Biochemist: Exposed hydrocarbon is costly to leave in water, but charges are costly to bury, and this site sets the two side by side. How does a minibinder cover the greasy helical surface of the omega subunit of bacterial RNA polymerase while accommodating the charged groups around it?

The target sequence is: MDIAVDQLINKVGSLYKLVVLASRRAIELGEGAAKLVDVAKDVKPFNVALKEILDGKITYKAMEKEDK

The starting binder is: SSSAESNAALQELLEILGEAALAPERLKEIEDKEEVEELTDEVEEITDEFLEARREGDARRMREIIRQAKRLLARIQRELRRAEERRRQ

A model of the two together, with the target as the first chain:
């Protein structure tokens, strides 16, 4: 299955930002955060995060608050 | 210049960079802040150069950048291990 990586890049604004955002979310998932999408149980947290971003389940609300 | 080949290379790059654990919270564990800045600058450059090579259909350059990313992943993982060892001493 090809992930729509071009759509992800366009949604976030750059490939670099996509990697950083997905990496932060993957750490949350590895620490026990609930998945926001329905994926197979053996999907790695980074790929779960990519799917969450693609489906619009991830918001920047918490990041904006903590950037200060 | 195959669309399928280009997409496969991009997904491979994402897998490599995803294993690098580029979250700011992990990178703060590295004591040498100049090293952190260098590593993150290299990641950003790799992502920009990869997209340029992909846009130009330069498969050889895309493969070279993937090799660069693999070396960078190894370096980042080593620096994270060094940071943990320092903390334990």
């Amino acid at each position: 299955m090809d992930i729509a990586v071009d759509q992800l890049i366009n949604k976030v604004g750059s490939l670099y930002k996509l990697v950083v955002l997905a990496s932060r979310r993957a750490i949350e998932l590895g620490e026990g955060a609930a998945k926001l999408v329905d994926v197979a149980k053996d999907v790695k947290p980074f790929n779960v995060a990519l799917k969450e971003i693609l489906d619009g389940k991830i918001t920047y609300k918490a990041m904006e608050k903590e950037d200060k | 210049s195959s669309s399928a080949e280009s997409n496969a290379a991009l997904q491979e790059l994402l897998e490599i960079l995803g294993e690098a654990a580029l979250a700011p919270e992990r990178l703060k564990e590295i004591e040498d802040k100049e090293e952190v800045e260098e590593l993150t600058d290299e990641v950003e450059e790799i992502t920009d150069e990869f997209l340029e090579a992909r846009r130009e259909g330069d498969a050889r350059r895309m493969r070279e950048i993937i090799r660069q990313a693999k070396r960078l992943l190894a370096r980042i993982q080593r620096e994270l291990r060094r940071a943990e060892e320092r903390r334990r001493q």

Structural biologist: Every structure and outcome here comes from computation, not from measured binding. The binder's first helix lays L10, L14 and L17 across the target's V5, L15, V19 and F46. Its third helix covers target L15 and Y16, with R54 pairing with target D6. Between them, a loop and the second helix meet target S23, R24 and I27.

Biochemist: The first trial is E44Q, in the binder's third helix. What happens?

Structural biologist: The predicted effect is neutral, so the starting design stays. Glutamine rests against target Y16 as glutamate does. The two have similar shapes, suggesting that this contact does not need the charge.

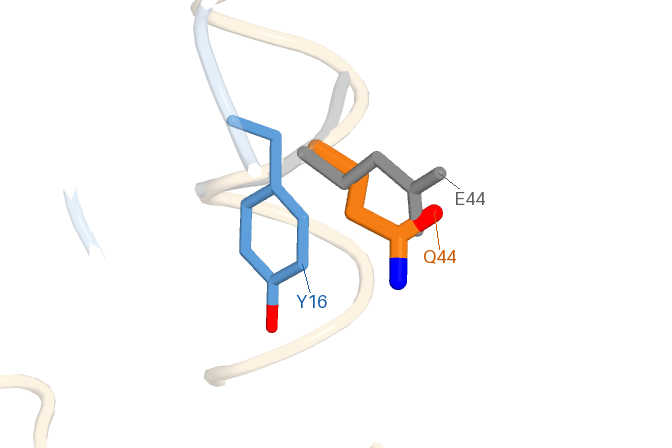
Binder substitution E44Q beside target Y16, with the old side chain gray, the new one orange and the target blue. The close-ups each come from a single predicted structure, whose polar contacts are dashed; the discussion ignores those that don't recur across predictions.

Biochemist: What about T40A with L51I, in the same helix?

Structural biologist: That is a poorer predicted binder, and it is dropped. Position 40 only grazes target Y16 either way, and position 51 still meets target L15. Isoleucine branches closer to the backbone and may fit less comfortably, but the contacts show no clear cause, and neither substitution is tested alone.

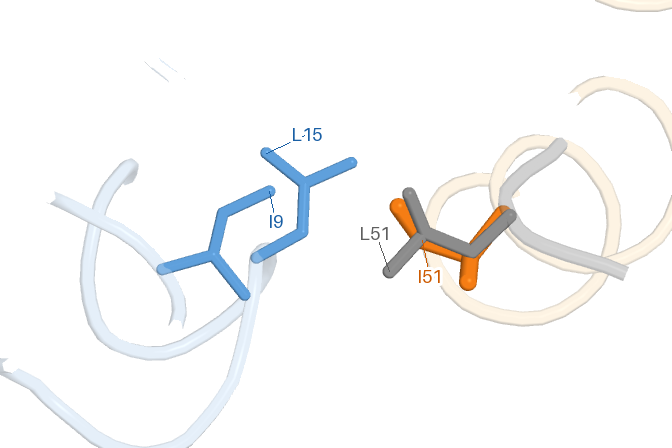
Binder substitution L51I near target I9 and L15.

Biochemist: And L10Y, in the first helix?

Structural biologist: The predicted effect is strongly negative. Leucine sits against target V5, whereas with tyrosine the binder has no reliable placement at all. A bulky ring with a polar tip probably cannot fit this aliphatic patch. L10 stays.

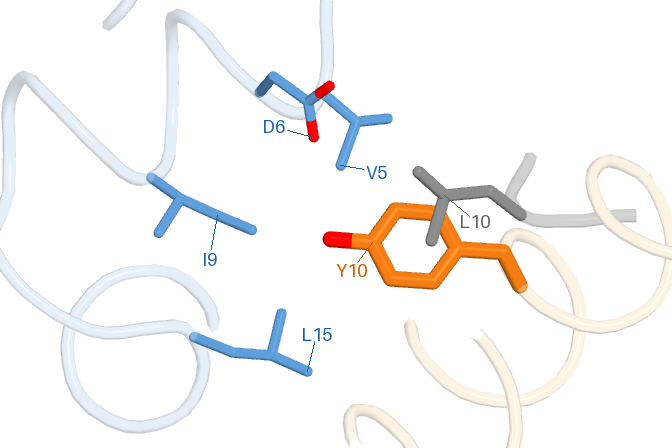
Binder substitution L10Y with target V5, D6, I9 and L15.

Biochemist: How does L13I fare, one turn along?

Structural biologist: Predicted binding is essentially unchanged. Leucine only brushes target L15, and isoleucine makes no consistent contact, so there seems little to lose. The substitution is not kept.

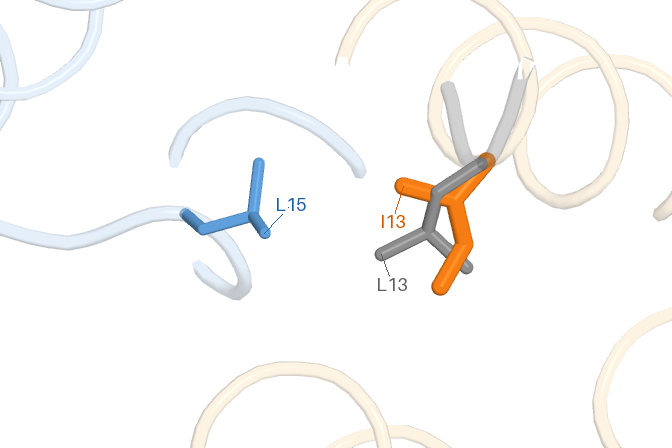
Binder substitution L13I near target L15.

Biochemist: What does A21Q do in the loop after that helix?

Structural biologist: It gives a better predicted binder and becomes the best design so far. Alanine has no lasting contact with the target, while glutamine just reaches target S23. An amide is a reasonable neighbor for a hydroxyl, but so faint a touch does not really explain the gain.

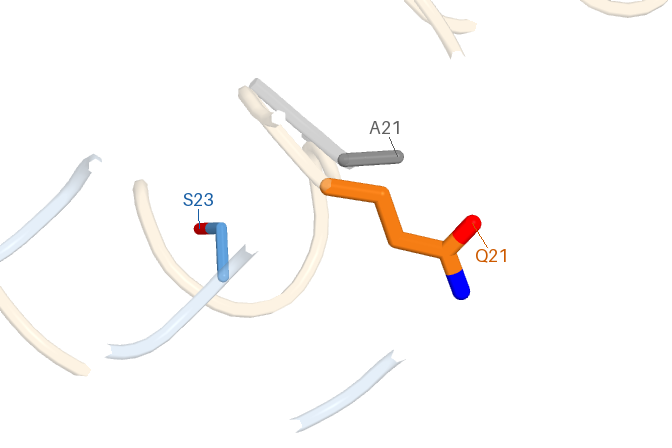
Binder substitution A21Q beside target S23.

Biochemist: With Q21 in place, what comes of E15Q in the first helix?

Structural biologist: Its predicted effect is positive, and it is carried forward. Glutamate has no stable partner on the target, but glutamine hydrogen-bonds to target N47. An amide can both donate and accept hydrogen bonds, and shedding a charge near hydrophobic surface may also help. The gain comes despite binder P24 losing its packing on target V20, and binder E25 its packing on target R24.

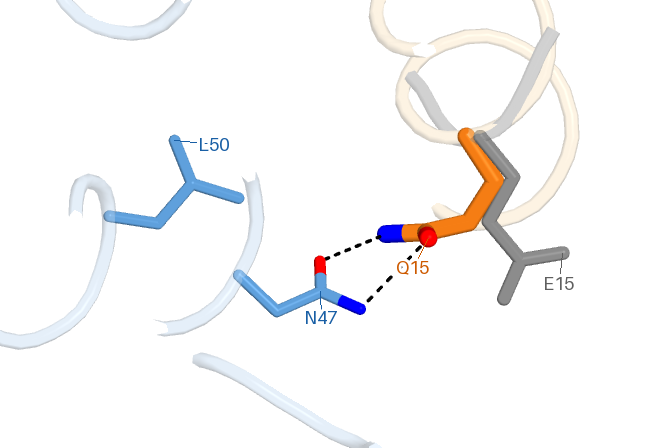
Binder substitution E15Q with target N47 and L50.

Biochemist: Next come V43A and T47A together, in the third helix.

Structural biologist: The pair makes a better predicted binder, so the best design so far now carries both, along with Q15 and Q21. A43 still lies against target Y16, and A47 against target L15 and Y16. Elsewhere, binder E25 regains its packing on target R24, while binder A23 leaves target I27.

Alanine favors a helix more than valine or threonine does, and its small size may let this helix settle closer to the tyrosine ring. Neither substitution can be credited separately.

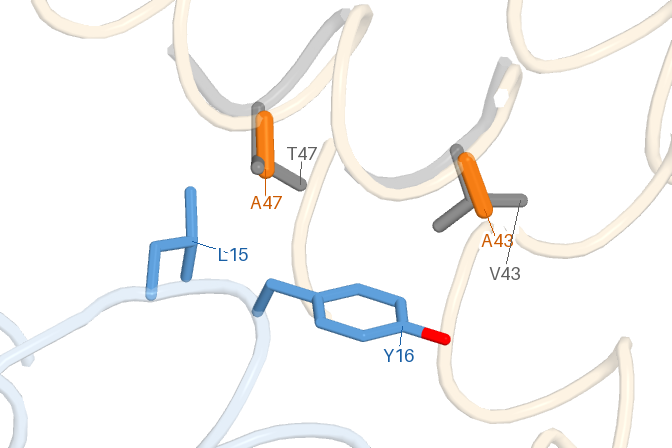
Binder substitutions T47A and V43A with target L15 and Y16.

Biochemist: What about E19D in the first helix, with E25L in the second?

Structural biologist: The predicted effect is negative, and both are discarded. Binder E19 forms a salt bridge with target K44, which the shorter aspartate hardly reaches. Binder E25 lies along target R24 and pairs with its charge, whereas leucine makes no lasting contact. Binder Q11 also slips off target V5. With both salt bridges gone, this trial cannot apportion the loss.

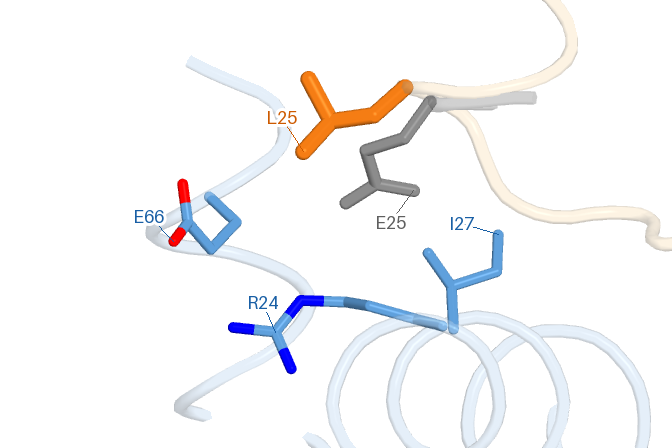
Binder substitution E25L, from the paired trial, with target R24, I27 and E66.

Biochemist: And E25L by itself?

Structural biologist: It too is a poorer predicted binder, so this substitution is enough to do harm. Leucine removes a possible repulsion from target E66, but gives up the packing and salt bridge with target R24, which apparently matter more. The bridge from binder E19 to target K44 disappears as well, although E19 is untouched. E25 stays.

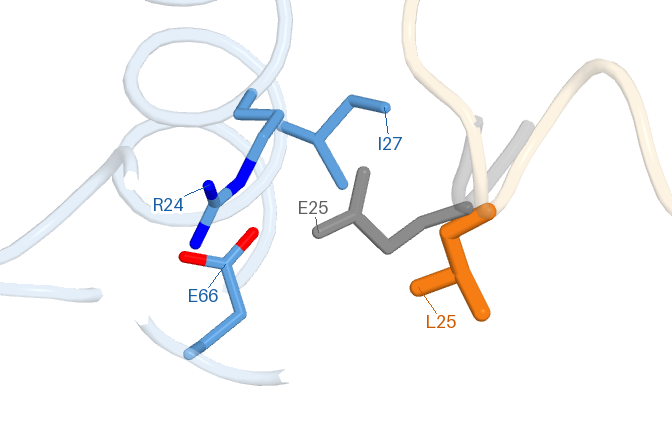
Binder substitution E25L alone, with target R24, I27 and E66.

Biochemist: What follows from Q11S, in the first helix?

Structural biologist: There is no appreciable predicted effect. Glutamine hydrogen-bonds to target D2 and the backbone of target I3, and leans on target V5; serine merely skims V5. Those bonds may be worth little because water can replace them near an exposed chain end. The design keeps Q11.

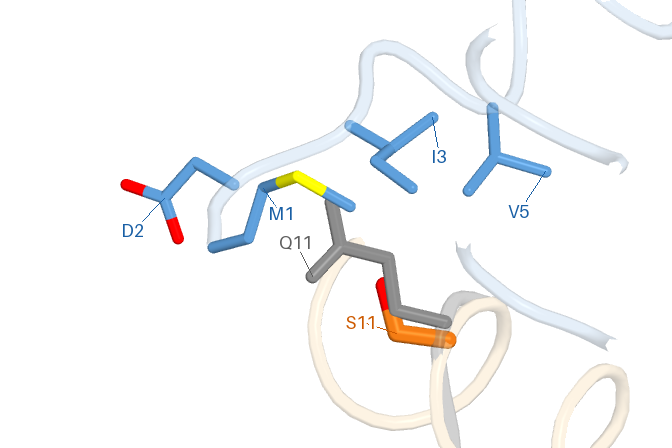
Binder substitution Q11S with target M1, D2, I3 and V5.

Biochemist: And E49S, in the third helix?

Structural biologist: This is neither a better nor a poorer predicted binder, and it is set aside. Neither side chain engages the target consistently. Binder Q11 loses its packing on target V5, at no evident cost.

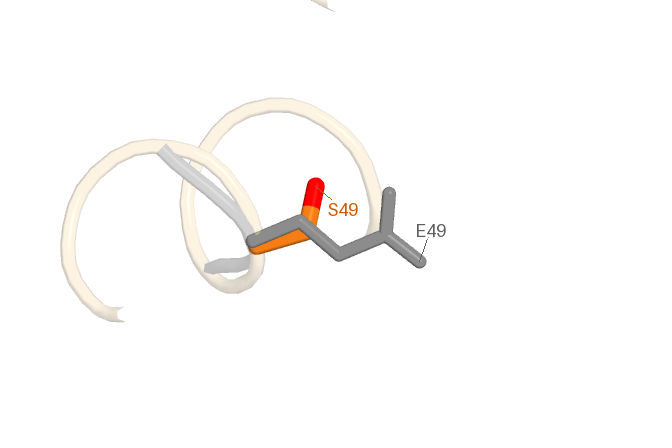
Binder substitution E49S, with no target residue near enough to draw.

Biochemist: What does D32G do, in the loop before the third helix?

Structural biologist: It yields a much poorer predicted binder and is rejected. Neither residue has a steady target contact, yet binder Q11 loses its packing on target V5, E19 its bridge to target K44, and E25 its packing on target R24. Aspartate can cap a helix, while glycine loosens a backbone, so the substitution may disturb how the helices are held. That is an inference; no direct contact explains the size of the loss.

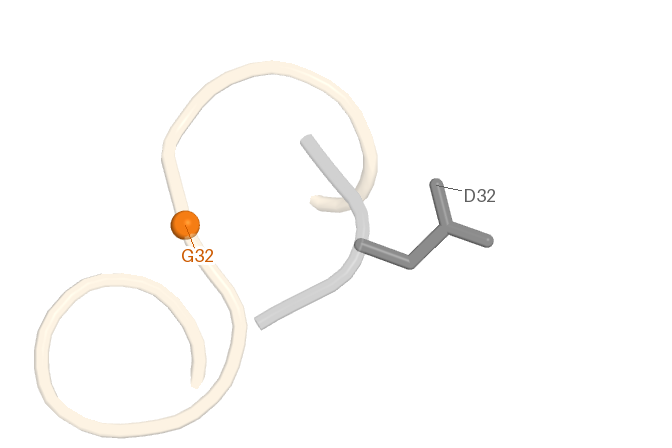
Binder substitution D32G, with the old binder laid onto the new pose and no target residue near enough to draw.

Biochemist: What if E44Q returns, alongside S3E near the binder's amino terminus?

Structural biologist: Together they have a neutral predicted effect, and neither is adopted. Position 3 makes no regular target contact before or after, and Q44 again keeps the packing on target Y16. Binder E19 loses its bridge to target K44 without an evident penalty, suggesting that this pairing is dispensable.

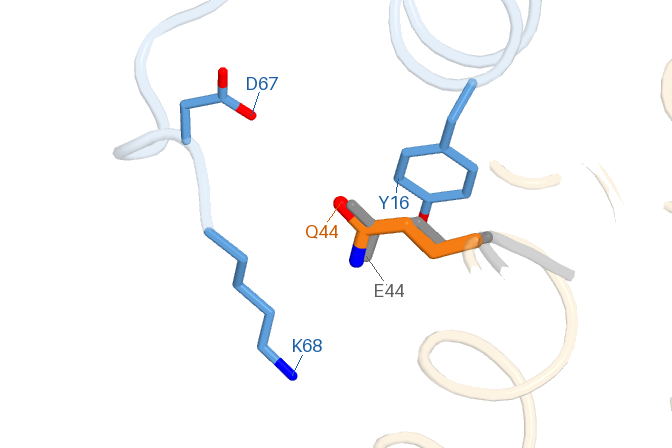
Binder substitution E44Q with target Y16, D67 and K68.

Biochemist: Back in the first helix, how does Q15F compare?

Structural biologist: It is about as good a predicted binder, so Q15 remains. Phenylalanine trades the hydrogen bond to target N47 for packing against target I3, F46, N47 and L50. Meanwhile binder Q11 comes off target V5, and binder E19 parts from target K44. An amide and an aromatic ring seem to be alternative ways of using this partly polar, partly greasy spot.

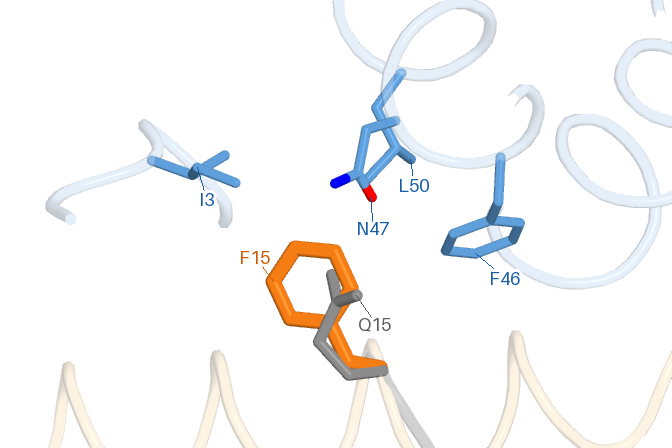
Binder substitution Q15F with target I3, F46, N47 and L50.

Biochemist: What about P24L, at the start of the second helix?

Structural biologist: The predicted effect is again neutral, and proline is retained. Proline touches target R24, while leucine finds no steady partner, and the interface rearranges. Binder L14 gains target L18, and binder Q21 hydrogen-bonds to target Y16 and rests on target V19. In exchange, binder E19, L22 and A23 lose target K44, V19 and S23, respectively. The gains and losses may simply cancel.

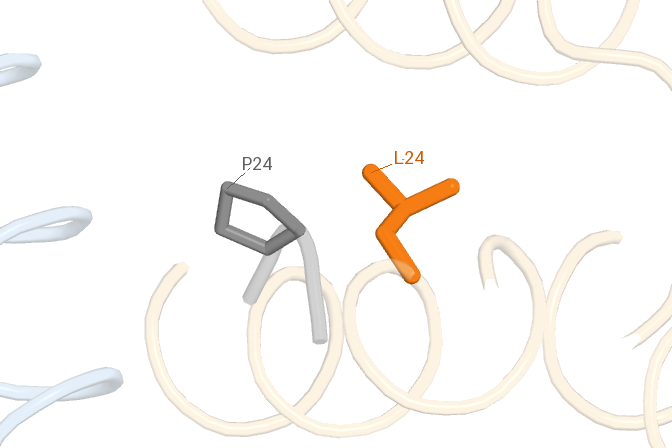
Binder substitution P24L, with the old binder laid onto the new pose and no target residue near enough to draw.

Biochemist: And L14K in the first helix, with A47Q in the third?

Structural biologist: That combination is a far poorer predicted binder and is not kept. L14 nestles against target V5, F46 and L50, and A47 against target L15 and Y16; the variant has no dependable binding position. Lysine would put a charge among hydrophobic groups, and glutamine would add polar bulk where a methyl fits. Either could be responsible.

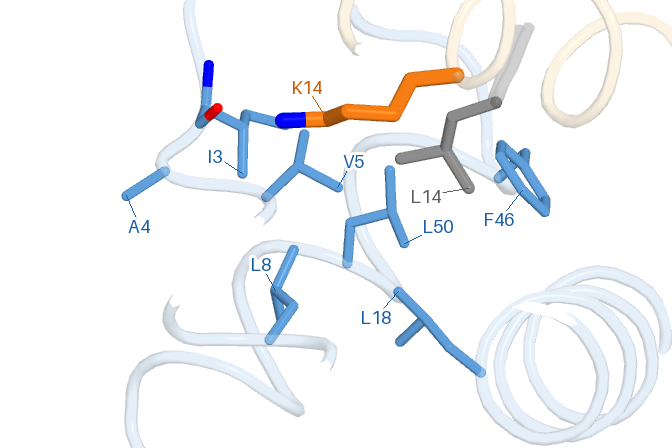
Binder substitution L14K, with the variant laid onto the earlier design's pose, near target residues including V5, L18, F46 and L50.

Biochemist: What happens with A23E in the loop and E25D in the second helix?

Structural biologist: Their predicted effect is negative, so both are dropped. Binder E23 keeps alanine's contacts with target S23 and R24, reaches target I27, and forms a salt bridge with R24. The shorter D25, however, loses glutamate's hold on that arginine. Binder P24 also leaves it, and binder E19 loses target K44. As with leucine, disengaging position 25 accompanies a loss, though A23E may contribute here.

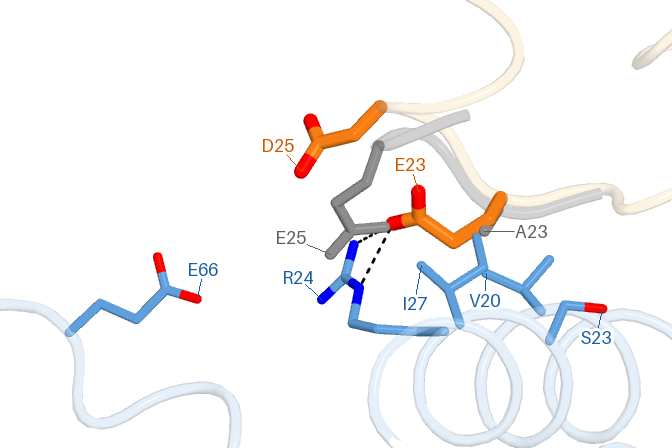
Binder substitutions A23E and E25D with target V20, S23, R24, I27 and E66.

Biochemist: Which design comes out best overall?

Structural biologist: The one combining E15Q, A21Q, V43A and T47A. It is a far better predicted binder than the start, and its interface is modelled with confidence.

Its sequence is: SSSAESNAALQELLQILGEAQLAPERLKEIEDKEEVEELTDEAEEIADEFLEARREGDARRMREIIRQAKRLLARIQRELRRAEERRRQ

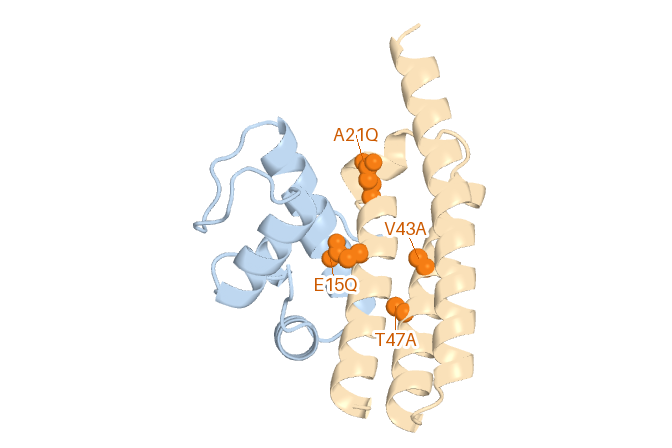
The whole final complex, with the target pale blue, the binder pale orange and side chains that differ from the start shown as orange spheres.

Biochemist: So what does this target want from a binder?

Structural biologist: The predictions favor a hydrophobic center, with binder L10 and L14 covering target V5, I9, F46 and L50, and the alanine pair at 43 and 47 against target L15 and Y16. Binder L17 and L22 on target V19, L51 on target L15, and R54 paired with target D6 complete the modelled interface, though none is tested alone.

At the rim, they favor an uncharged glutamine or phenylalanine at binder position 15 by target N47, glutamine at 21, and glutamate at 25, with the length and charge to engage target R24. Binder positions 11, 13, 24, 44 and 49 tolerate the substitutions tried. The things to avoid are tyrosine at 10, leucine at 25, the pairing of lysine at 14 with glutamine at 47, and glycine in place of D32, even though that residue makes no steady contact with the target.